# Changing a nanobody against CopC

The target is copper resistance protein CopC from a Chthoniobacterales bacterium: MSHLSALAAALTLLALQTSALAHSTLDRSEPKDGAILKELPNEIRIWFTEPIKVGLSTVEARNEAGHQIDRQDLRADKKEPVLVSLSLLPNLGVGTYRVSWTAVAQDMHVSKGSYSFRITP

The starting nanobody, numbered sequentially along its chain, is: DVQLVESGGGLVQPGGSLRLSCAASGRTFSNQPMGWFRQAPGKEREFVVAISWNGSTSDAVSLEGRFTISRDNAKNTVYLQINSLRPEDTAVYYCASFGSAYTISSDGRIYPQYWGQGTLVTVSS

Predicted complex (target, then binder):
């Protein structure tokens, strides 16, 4: 009999439960992942699956050259706890932009991810 | 290295207020998230409140907004304002720095990289 196998199965199930309950990940965004836009957005809005600690979380937007094009003002919405916003610099050019995030959930679990959108002529 | 020195703890009456200070020395303070944790007798150390480098804050929901963090980057100092003190707020309060890169434990949680030695707050019952 393998006590290690039974423990590994239990930890796997607990990890899946904890991941679904404990981590806060991207639910949706504006602009959406893969969006193709003709008009310049003035901010990024992200809805996470659970509220995040904005004091410990980061969201950055960068152009193709790797330059940060956000105003570093990540903030949580007072009425929608899962919604955060990040202002963008004006006059964004044509090209692909990458949003990268590190989200710290209320129980201190961290998750990371990224997505992109494009501005076309 | 970063050194964090808390001050301002003491004995207070229920309903009172107290302001804790945390002086940071050593490495660059201004671009690191800072926080306050506390540990009551017989309990695990718990998160109270955190502040990002640019002033965004997050607090533990159970504390009902009675704990306010602020920072003064010019003085390398973080403050904790505690209002409407209750006997259950009696604890050692720790200033903490998360550093420039988070330390992530095997359970997926982040932990502060640096801790102060703590300051005791006692709320008389």
């Amino acid at each position: 009999m393998s006590h290690l196998s039974a423990l590994a199965a239990a930890l796997t199930l607990l990890a899946l439960q904890t991941s679904a309950l404990a981590h806060s990940t991207l639910d949706r965004s504006e602009p959406k992942d893969g969006a193709i836009l003709k008009e310049l957005p003035n901010e990024i809005r992200i809805w996470f699956t659970e509220p995040i600690k904005v004091g410990l979380s980061t969201v950055e937007a960068r152009n193709e050259a790797g330059h940060q094009i956000d105003r570093q003002d990540l903030r949580a919405d007072k009425k929608e706890p899962v919604l955060v916003s990040l202002s963008l610099l004006p006059n964004l050019g044509v090209g692909t932009y990458r949003v990268s995030w590190t989200a710290v959930a209320q129980d201190m679990h961290v998750s990371k991810g990224s997505y992109s959108f494009r501005i076309t002529p | 290295d970063v050194q964090l020195v808390e001050s301002g703890g003491g004995l207070v009456q229920p309903g009172g207020s107290l302001r804790l200070s945390c002086a940071a020395s050593g490495r660059t303070f201004s671009n690191q998230p800072m926080g306050w944790f506390r540990q009551a007798p017989g309990k695990e150390r718990e998160f109270v409140v955190a502040i990002s480098w640019n002033g965004s804050t997050s607090d533990a929901v159970s504390l009902e907004g009675r704990f306010t963090i602020s920072r003064d980057n010019a003085k390398n100092t973080v403050y904790l304002q505690i209002n409407s003190l209750r006997p259950e707020d009696t604890a050692v309060y720790y200033c903490a720095s998360f550093g420039s890169a988070y330390t992530i434990s095997s359970d997926g949680r982040i932990y502060p990289q640096y801790w102060g030695q703590g300051t005791l707050v006692t709320v008389s019952s």

All structures and binding outcomes here are computed, and none has been tested by experiment.

## Mutant 1

Does changing the binder's serine 58 to alanine and aspartate 107 to tyrosine make it bind better or worse than the starting sequence?

Prediction: Worse, with no reliable bound arrangement. In the parent sequence, Ser58 in CDR2 hydrogen-bonds to the backbone of target Val54 and Gly55, while Asp107 in CDR3 bonds through its backbone to target His109. Alanine lacks serine's hydroxyl, but either change could be responsible.

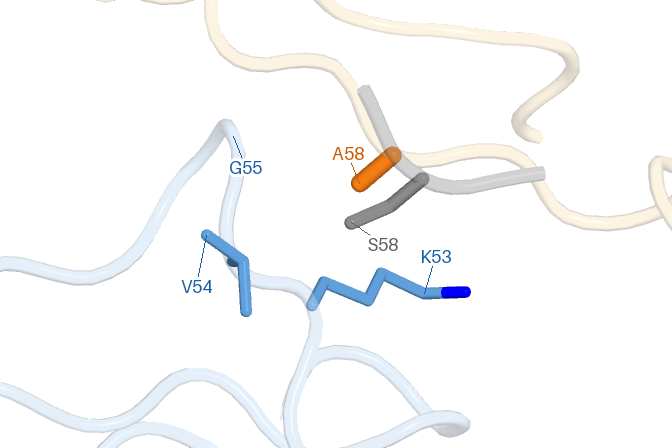
Serine 58 to alanine beside target Lys53, Val54 and Gly55, with the old side chain gray, the new one orange and the target blue. Each close-up shows one of several predicted models, with close polar atoms joined by dashes; the discussion ignores those that don't recur across predictions.

## Mutant 2

How does threonine 28 to glycine affect recognition of the target?

Prediction: Recognition looks essentially the same. Neither residue at this CDR1 position holds a steady contact with the target, so removing the side chain probably costs little. The parent sequence stays.

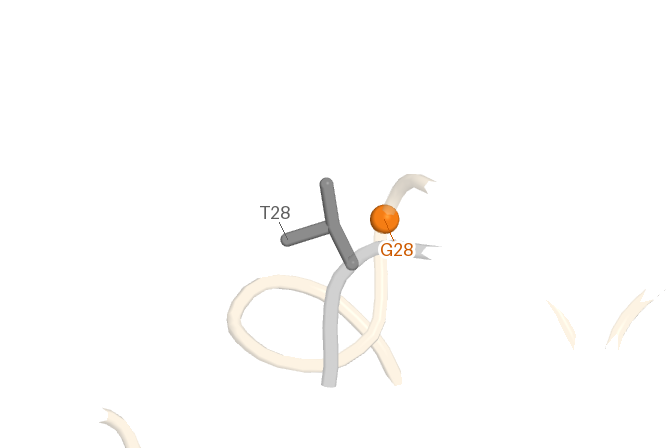
Threonine 28 to glycine, with no target residue near enough to draw.

## Mutant 3

A colleague thinks isoleucine 104 to valine with arginine 109 to leucine, both in CDR3, weakens binding. Is that so?

Prediction: Yes, binding is weaker. Valine keeps isoleucine's contact with target Val110. Leucine still lies against target Met108 and His109, but cannot make arginine's hydrogen bond to the backbone of target Asp107. Binder Ser52 also loses its backbone bond to target Gly55, although binder Asp59 gains one to target Lys53.

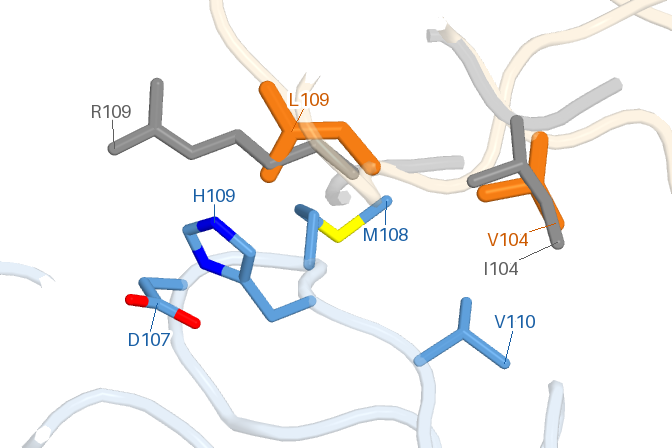
Arginine 109 to leucine and isoleucine 104 to valine, with target Asp107, Met108, His109 and Val110.

## Mutant 4

What is the effect of isoleucine 110 to leucine with glutamine 113 to histidine?

Prediction: Positive, and this becomes the parent sequence. Both changes are in CDR3. Leucine keeps the backbone bond to target Met108 and the hydrophobic contacts with target Leu56, Val104 and Met108, losing only Val110. Its different branching may fit this patch better. Position 113 has no steady contact before or after, though its contribution cannot be separated.

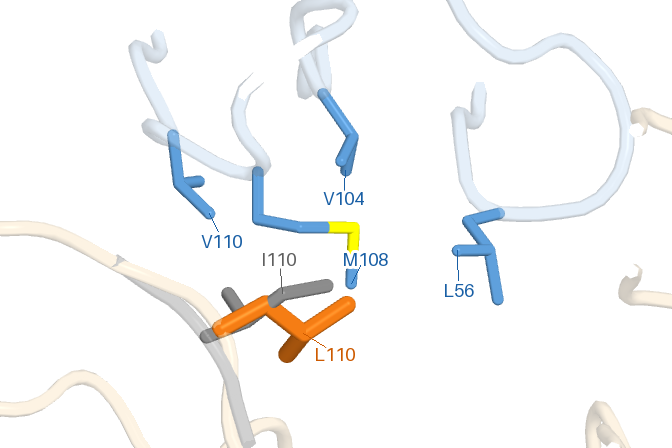
Isoleucine 110 to leucine among target Leu56, Val104, Met108 and Val110.

## Mutant 5

Is binding better or worse with alanine 50 to serine and glycine 108 to arginine?

Prediction: Far worse than the parent sequence. Position 50 in CDR2 still touches target Leu56, now placing a polar group by a hydrophobic side chain. Position 108 in CDR3 keeps its backbone bond to target Val110, but binder Ser52 loses its bond to target Gly55. Either the hydroxyl or arginine's bulk could disturb the fit.

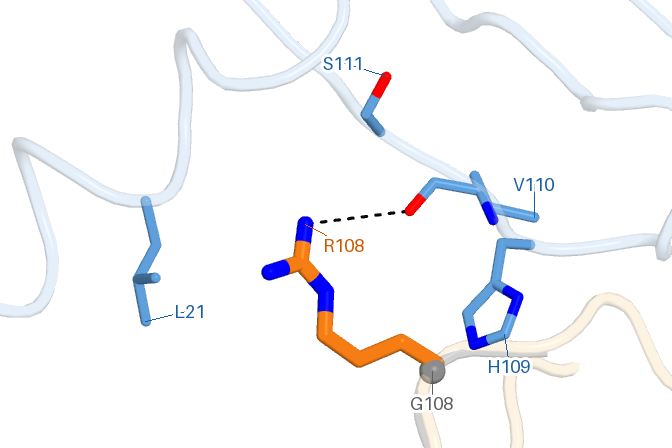
Glycine 108 to arginine near target Leu21, His109, Val110 and Ser111.

## Mutant 6

What happens to recognition with isoleucine 51 to leucine and serine 58 to methionine?

Prediction: Recognition suffers. Position 51 loses a faint contact with target Gly55. Methionine rests against target Lys53, Gly55 and Leu56 but gives up serine's hydrogen bonds. Nearby, binder Ser52 loses its bond to target Gly55, and binder Trp53 and Asn54 let go of target Gln72, suggesting that CDR2 sits less well.

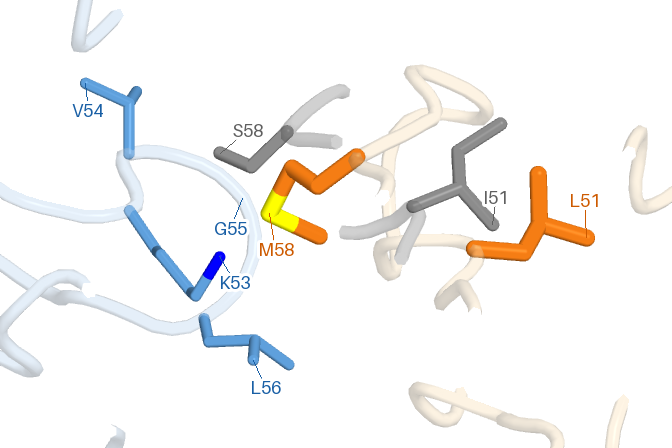
Serine 58 to methionine and isoleucine 51 to leucine, with target Lys53, Val54, Gly55 and Leu56.

## Mutant 7

Is a colleague right to expect poorer binding from isoleucine 104 to valine with histidine 113 to asparagine?

Prediction: No, binding is comparable, and the parent sequence stays. Valine again reaches target Val110, and position 113 still makes no steady contact. This apparent tolerance for valine points toward position 109 as the trouble in mutant 3.

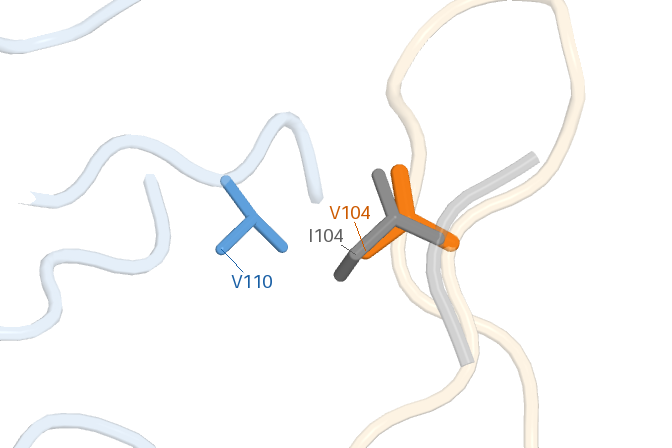
Isoleucine 104 to valine beside target Val110, with the old binder laid onto the new pose.

## Mutant 8

What, in brief, does leucine 110 to phenylalanine do to binding?

Prediction: The effect is strongly negative. The ring keeps leucine's contacts and adds target Val110, yet binder Ser52 loses its backbone bond to target Gly55. Phenylalanine may be too bulky for this patch, shifting the binder even as it touches more of the target.

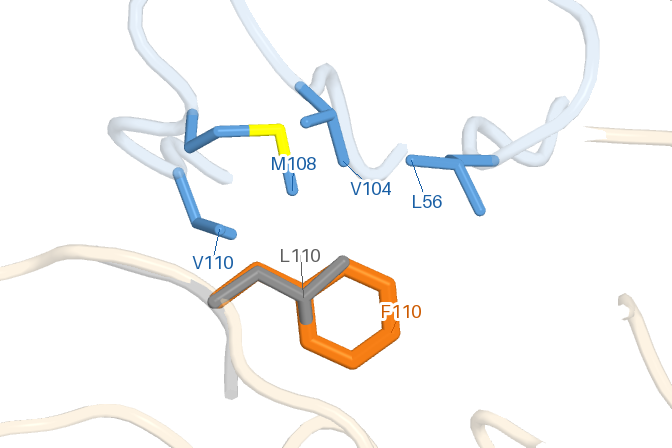
Leucine 110 to phenylalanine among target Leu56, Val104, Met108 and Val110.

## Mutant 9

Would arginine 109 to asparagine bind better or worse than the parent sequence?

Prediction: Worse. Asparagine retains contact with target Met108 but loses target His109 and the hydrogen bond to the backbone of target Asp107. Leucine also lost that bond, so the position seems to need both arginine's reach and its hydrogen-bond donors.

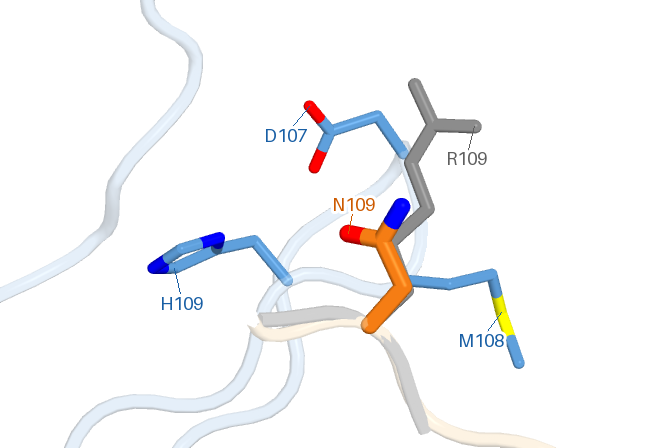
Arginine 109 to asparagine beside target Asp107, Met108 and His109.

## Mutant 10

How is recognition affected by aspartate 107 to serine with leucine 110 to methionine?

Prediction: It suffers greatly. Serine keeps the backbone bond to target His109 but removes a negative charge. Methionine keeps the backbone bond to target Met108, yet trades packing against that residue for target Val110. Binder Tyr102 also stops nestling against target Leu56. A looser hydrophobic fit is plausible, though neither change is tested alone.

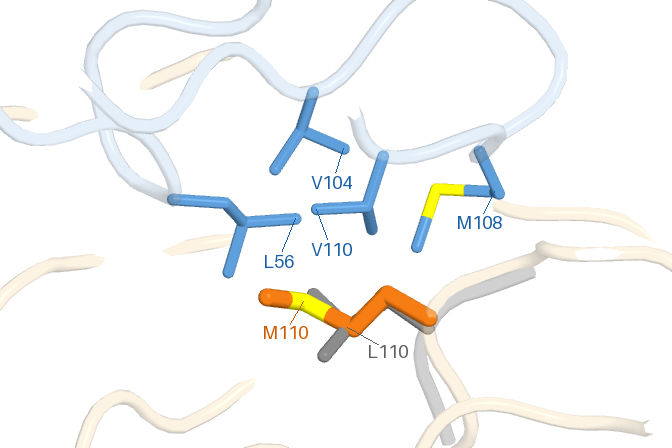
Leucine 110 to methionine among target Leu56, Val104, Met108 and Val110.

## Mutant 11

Does serine 56 to histidine with glycine 108 to phenylalanine weaken binding, as a colleague suspects?

Prediction: Yes, it does. Serine in CDR2 hydrogen-bonds to the backbone of target Leu74, whereas histidine only brushes that residue and its surroundings. Phenylalanine preserves the backbone bond to target Val110 but adds a large ring. Either the lost bond or the added bulk could account for the decline.

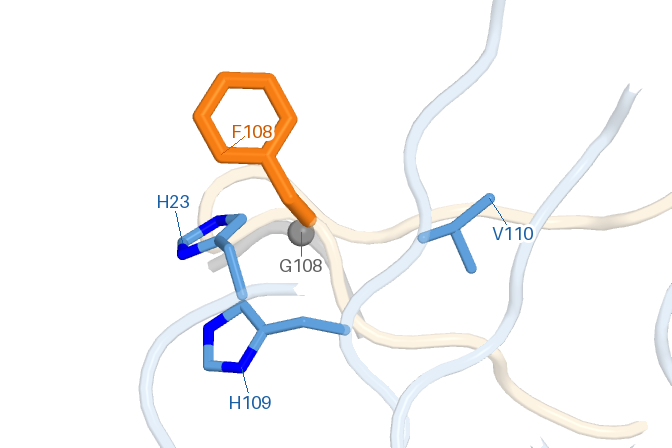
Glycine 108 to phenylalanine near target His23, His109 and Val110.

## Mutant 12

How would you sum up the effect of serine 58 to leucine with glycine 108 to serine?

Prediction: Strongly negative, and the model finds no dependable way to seat the binder. Leucine cannot supply the hydroxyl that bonds to target Val54 and Gly55, while serine adds a side chain where the binder's backbone meets target Val110. Both changes may contribute.

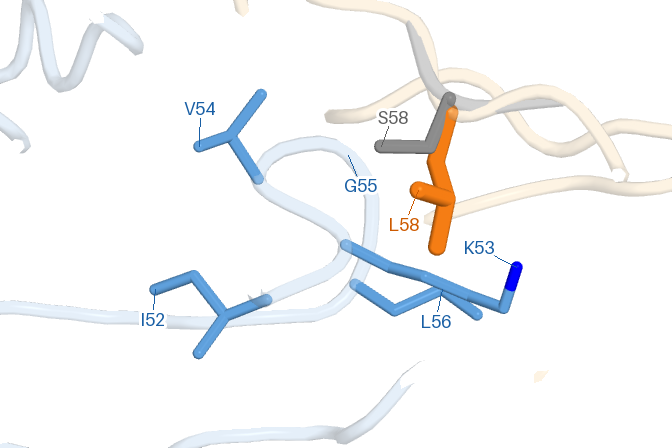
Serine 58 to leucine, laid onto the earlier design's pose, with target Ile52, Lys53, Val54, Gly55 and Leu56.

## Mutant 13

Does glycine 108 to aspartate bind better or worse than the parent sequence?

Prediction: Worse. Aspartate keeps the backbone bond to target Val110 and even adds packing and a hydrogen bond with target His23, so the contacts do not explain the loss. Arginine, phenylalanine and serine here also appear in poorer mutants, suggesting that the loop needs glycine's small size or backbone freedom.

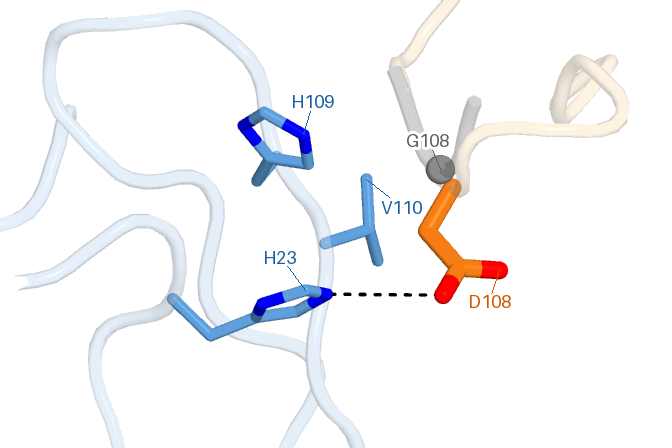
Glycine 108 to aspartate near target His23, His109 and Val110.

## Mutant 14

What does serine 58 to threonine mean for recognition?

Prediction: It looks essentially unchanged, and the parent sequence stays. Threonine preserves the contact with target Lys53 and the hydrogen bonds to target Val54 and Gly55. Alanine, methionine and leucine all lack a hydroxyl, which is probably what this position needs.

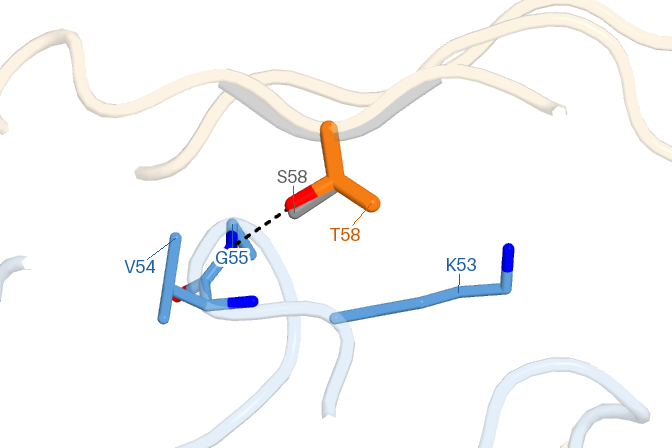
Serine 58 to threonine beside target Lys53, Val54 and Gly55.

## Mutant 15

A colleague expects tyrosine 111 to valine to bind more poorly. Do you agree?

Prediction: No, it binds more strongly and becomes the parent sequence. Neither residue at this CDR3 position steadily touches the target, so contacts offer no explanation. Valine favors an extended backbone and might help hold neighboring Leu110 in place.

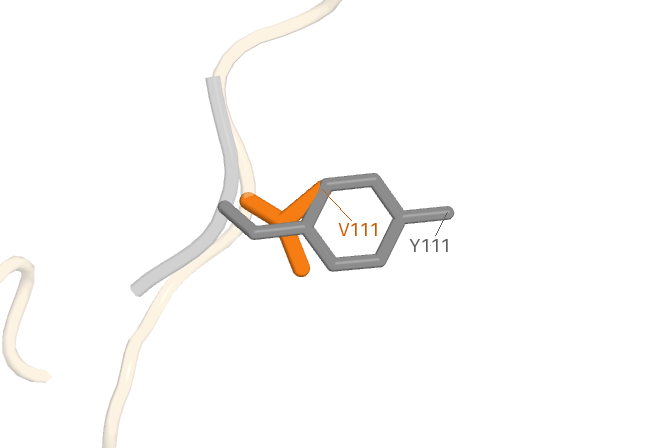
Tyrosine 111 to valine, with no target residue near enough to draw.

## Mutant 16

How do asparagine 31 to arginine and tryptophan 53 to proline affect binding?

Prediction: Positively, and both changes enter the parent sequence. Position 31 in CDR1 has no steady contact either way. Proline in CDR2 gives up tryptophan's contact with target Gln72, and binder Asn54 loses its bond there too. Binder Ser56, however, now lies against target Val54 and bonds to the backbone of target Leu74. Proline may stiffen the loop usefully, but arginine could also contribute.

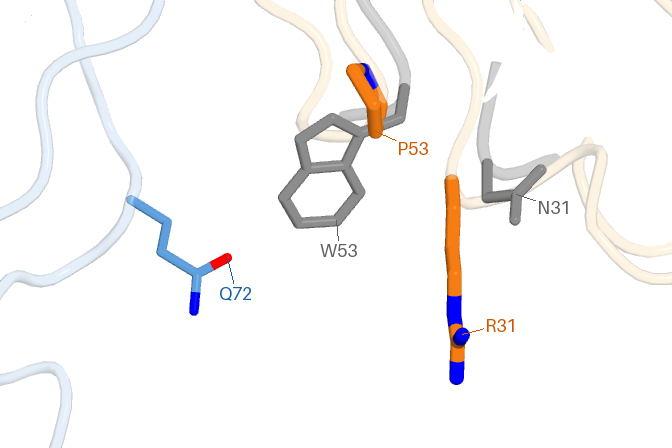
Tryptophan 53 to proline and asparagine 31 to arginine, with target Gln72.

## Mutant 17

Is binding better or worse with proline 33 to alanine and threonine 103 to leucine?

Prediction: Neither; it is about the same, and the parent sequence stays. Position 33 in CDR1 only grazes target Gly55 and Leu56 with either residue, and position 103 in CDR3 makes no steady contact. Binder Tyr102 gains packing against target Leu56 without a clear benefit.

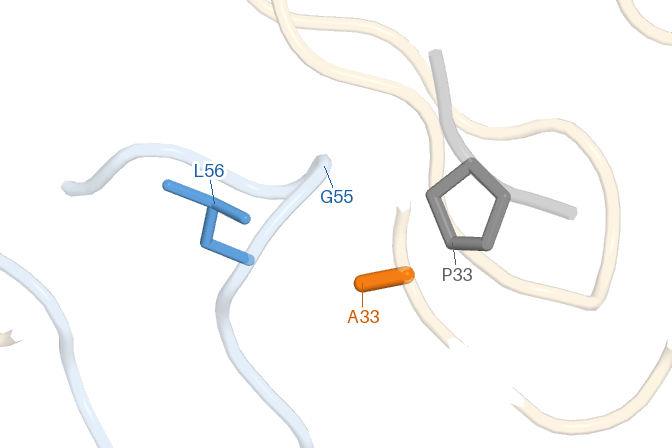
Proline 33 to alanine near target Gly55 and Leu56.

## Mutant 18

How does recognition respond to threonine 57 to alanine with phenylalanine 98 to isoleucine?

Prediction: It suffers greatly. Alanine in CDR2 loses threonine's light contacts with target Val54 and Gly55. In CDR3, phenylalanine spans target Leu56 and Met108, while isoleucine reaches only Leu56. Framework Phe37 and Phe47 pick up hydrophobic contacts, but binder Ser52 and Tyr102 lose their hydrogen bonds to the target's backbone. Losing the ring may reseat the binder, though position 57 could share the blame.

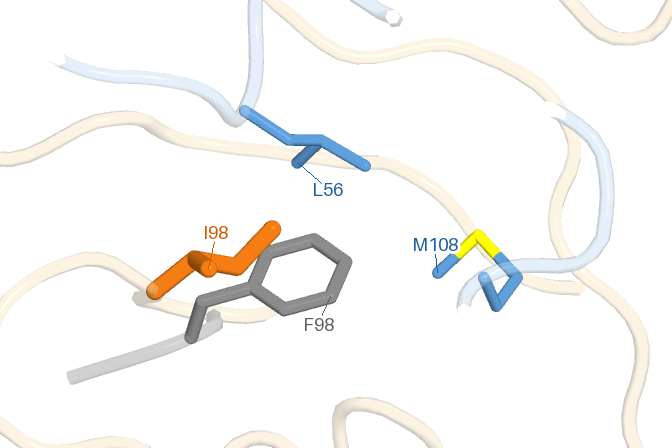
Phenylalanine 98 to isoleucine beside target Leu56 and Met108.

## What the target wants

Mutant 16 is the best design overall, with a confidently modelled interface and far better predicted binding than the start. It carries asparagine 31 to arginine, tryptophan 53 to proline, isoleucine 110 to leucine, tyrosine 111 to valine and glutamine 113 to histidine.

Its sequence is: DVQLVESGGGLVQPGGSLRLSCAASGRTFSRQPMGWFRQAPGKEREFVVAISPNGSTSDAVSLEGRFTISRDNAKNTVYLQINSLRPEDTAVYYCASFGSAYTISSDGRLVPHYWGQGTLVTVSS

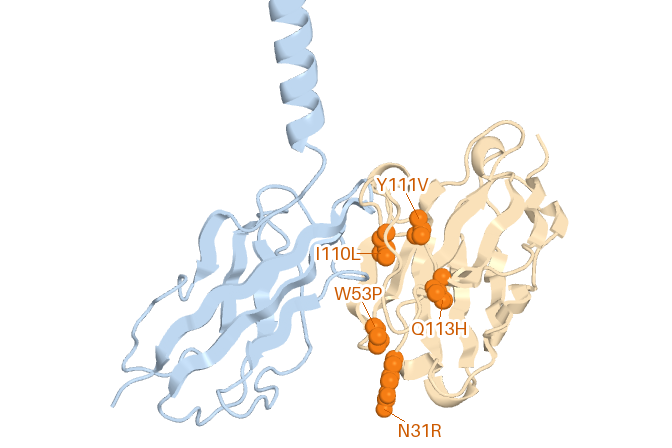
The final complex, with the target pale blue, the binder pale orange and side chains that differ from the start as orange spheres.

The predictions favor a binder that covers the hydrophobic patch of target Leu56, Val104 and Met108, using leucine at 110, an aromatic ring at 98 and a small nonpolar residue at 50. Isoleucine or valine at 104 suits target Val110.

Around that patch, they favor hydrogen bonds to the target's backbone. In CDR3, binder Gly108 and Leu110 pair with the strand at target Val110 and Met108, while binder Arg109 reaches target Asp107 and binder Tyr102 reaches target Leu56. In CDR2, serine or threonine at 58 and serines at 52 and 56 hold the target's loops. Valine at 111, and proline at 53 together with arginine at 31, help without steady contact.

The predictions argue against any side chain at binder position 108, phenylalanine and possibly methionine at 110, a shorter residue at 109, and loss of the hydroxyl at 58. Extra contacts alone do not appear to make up for a poorer fit.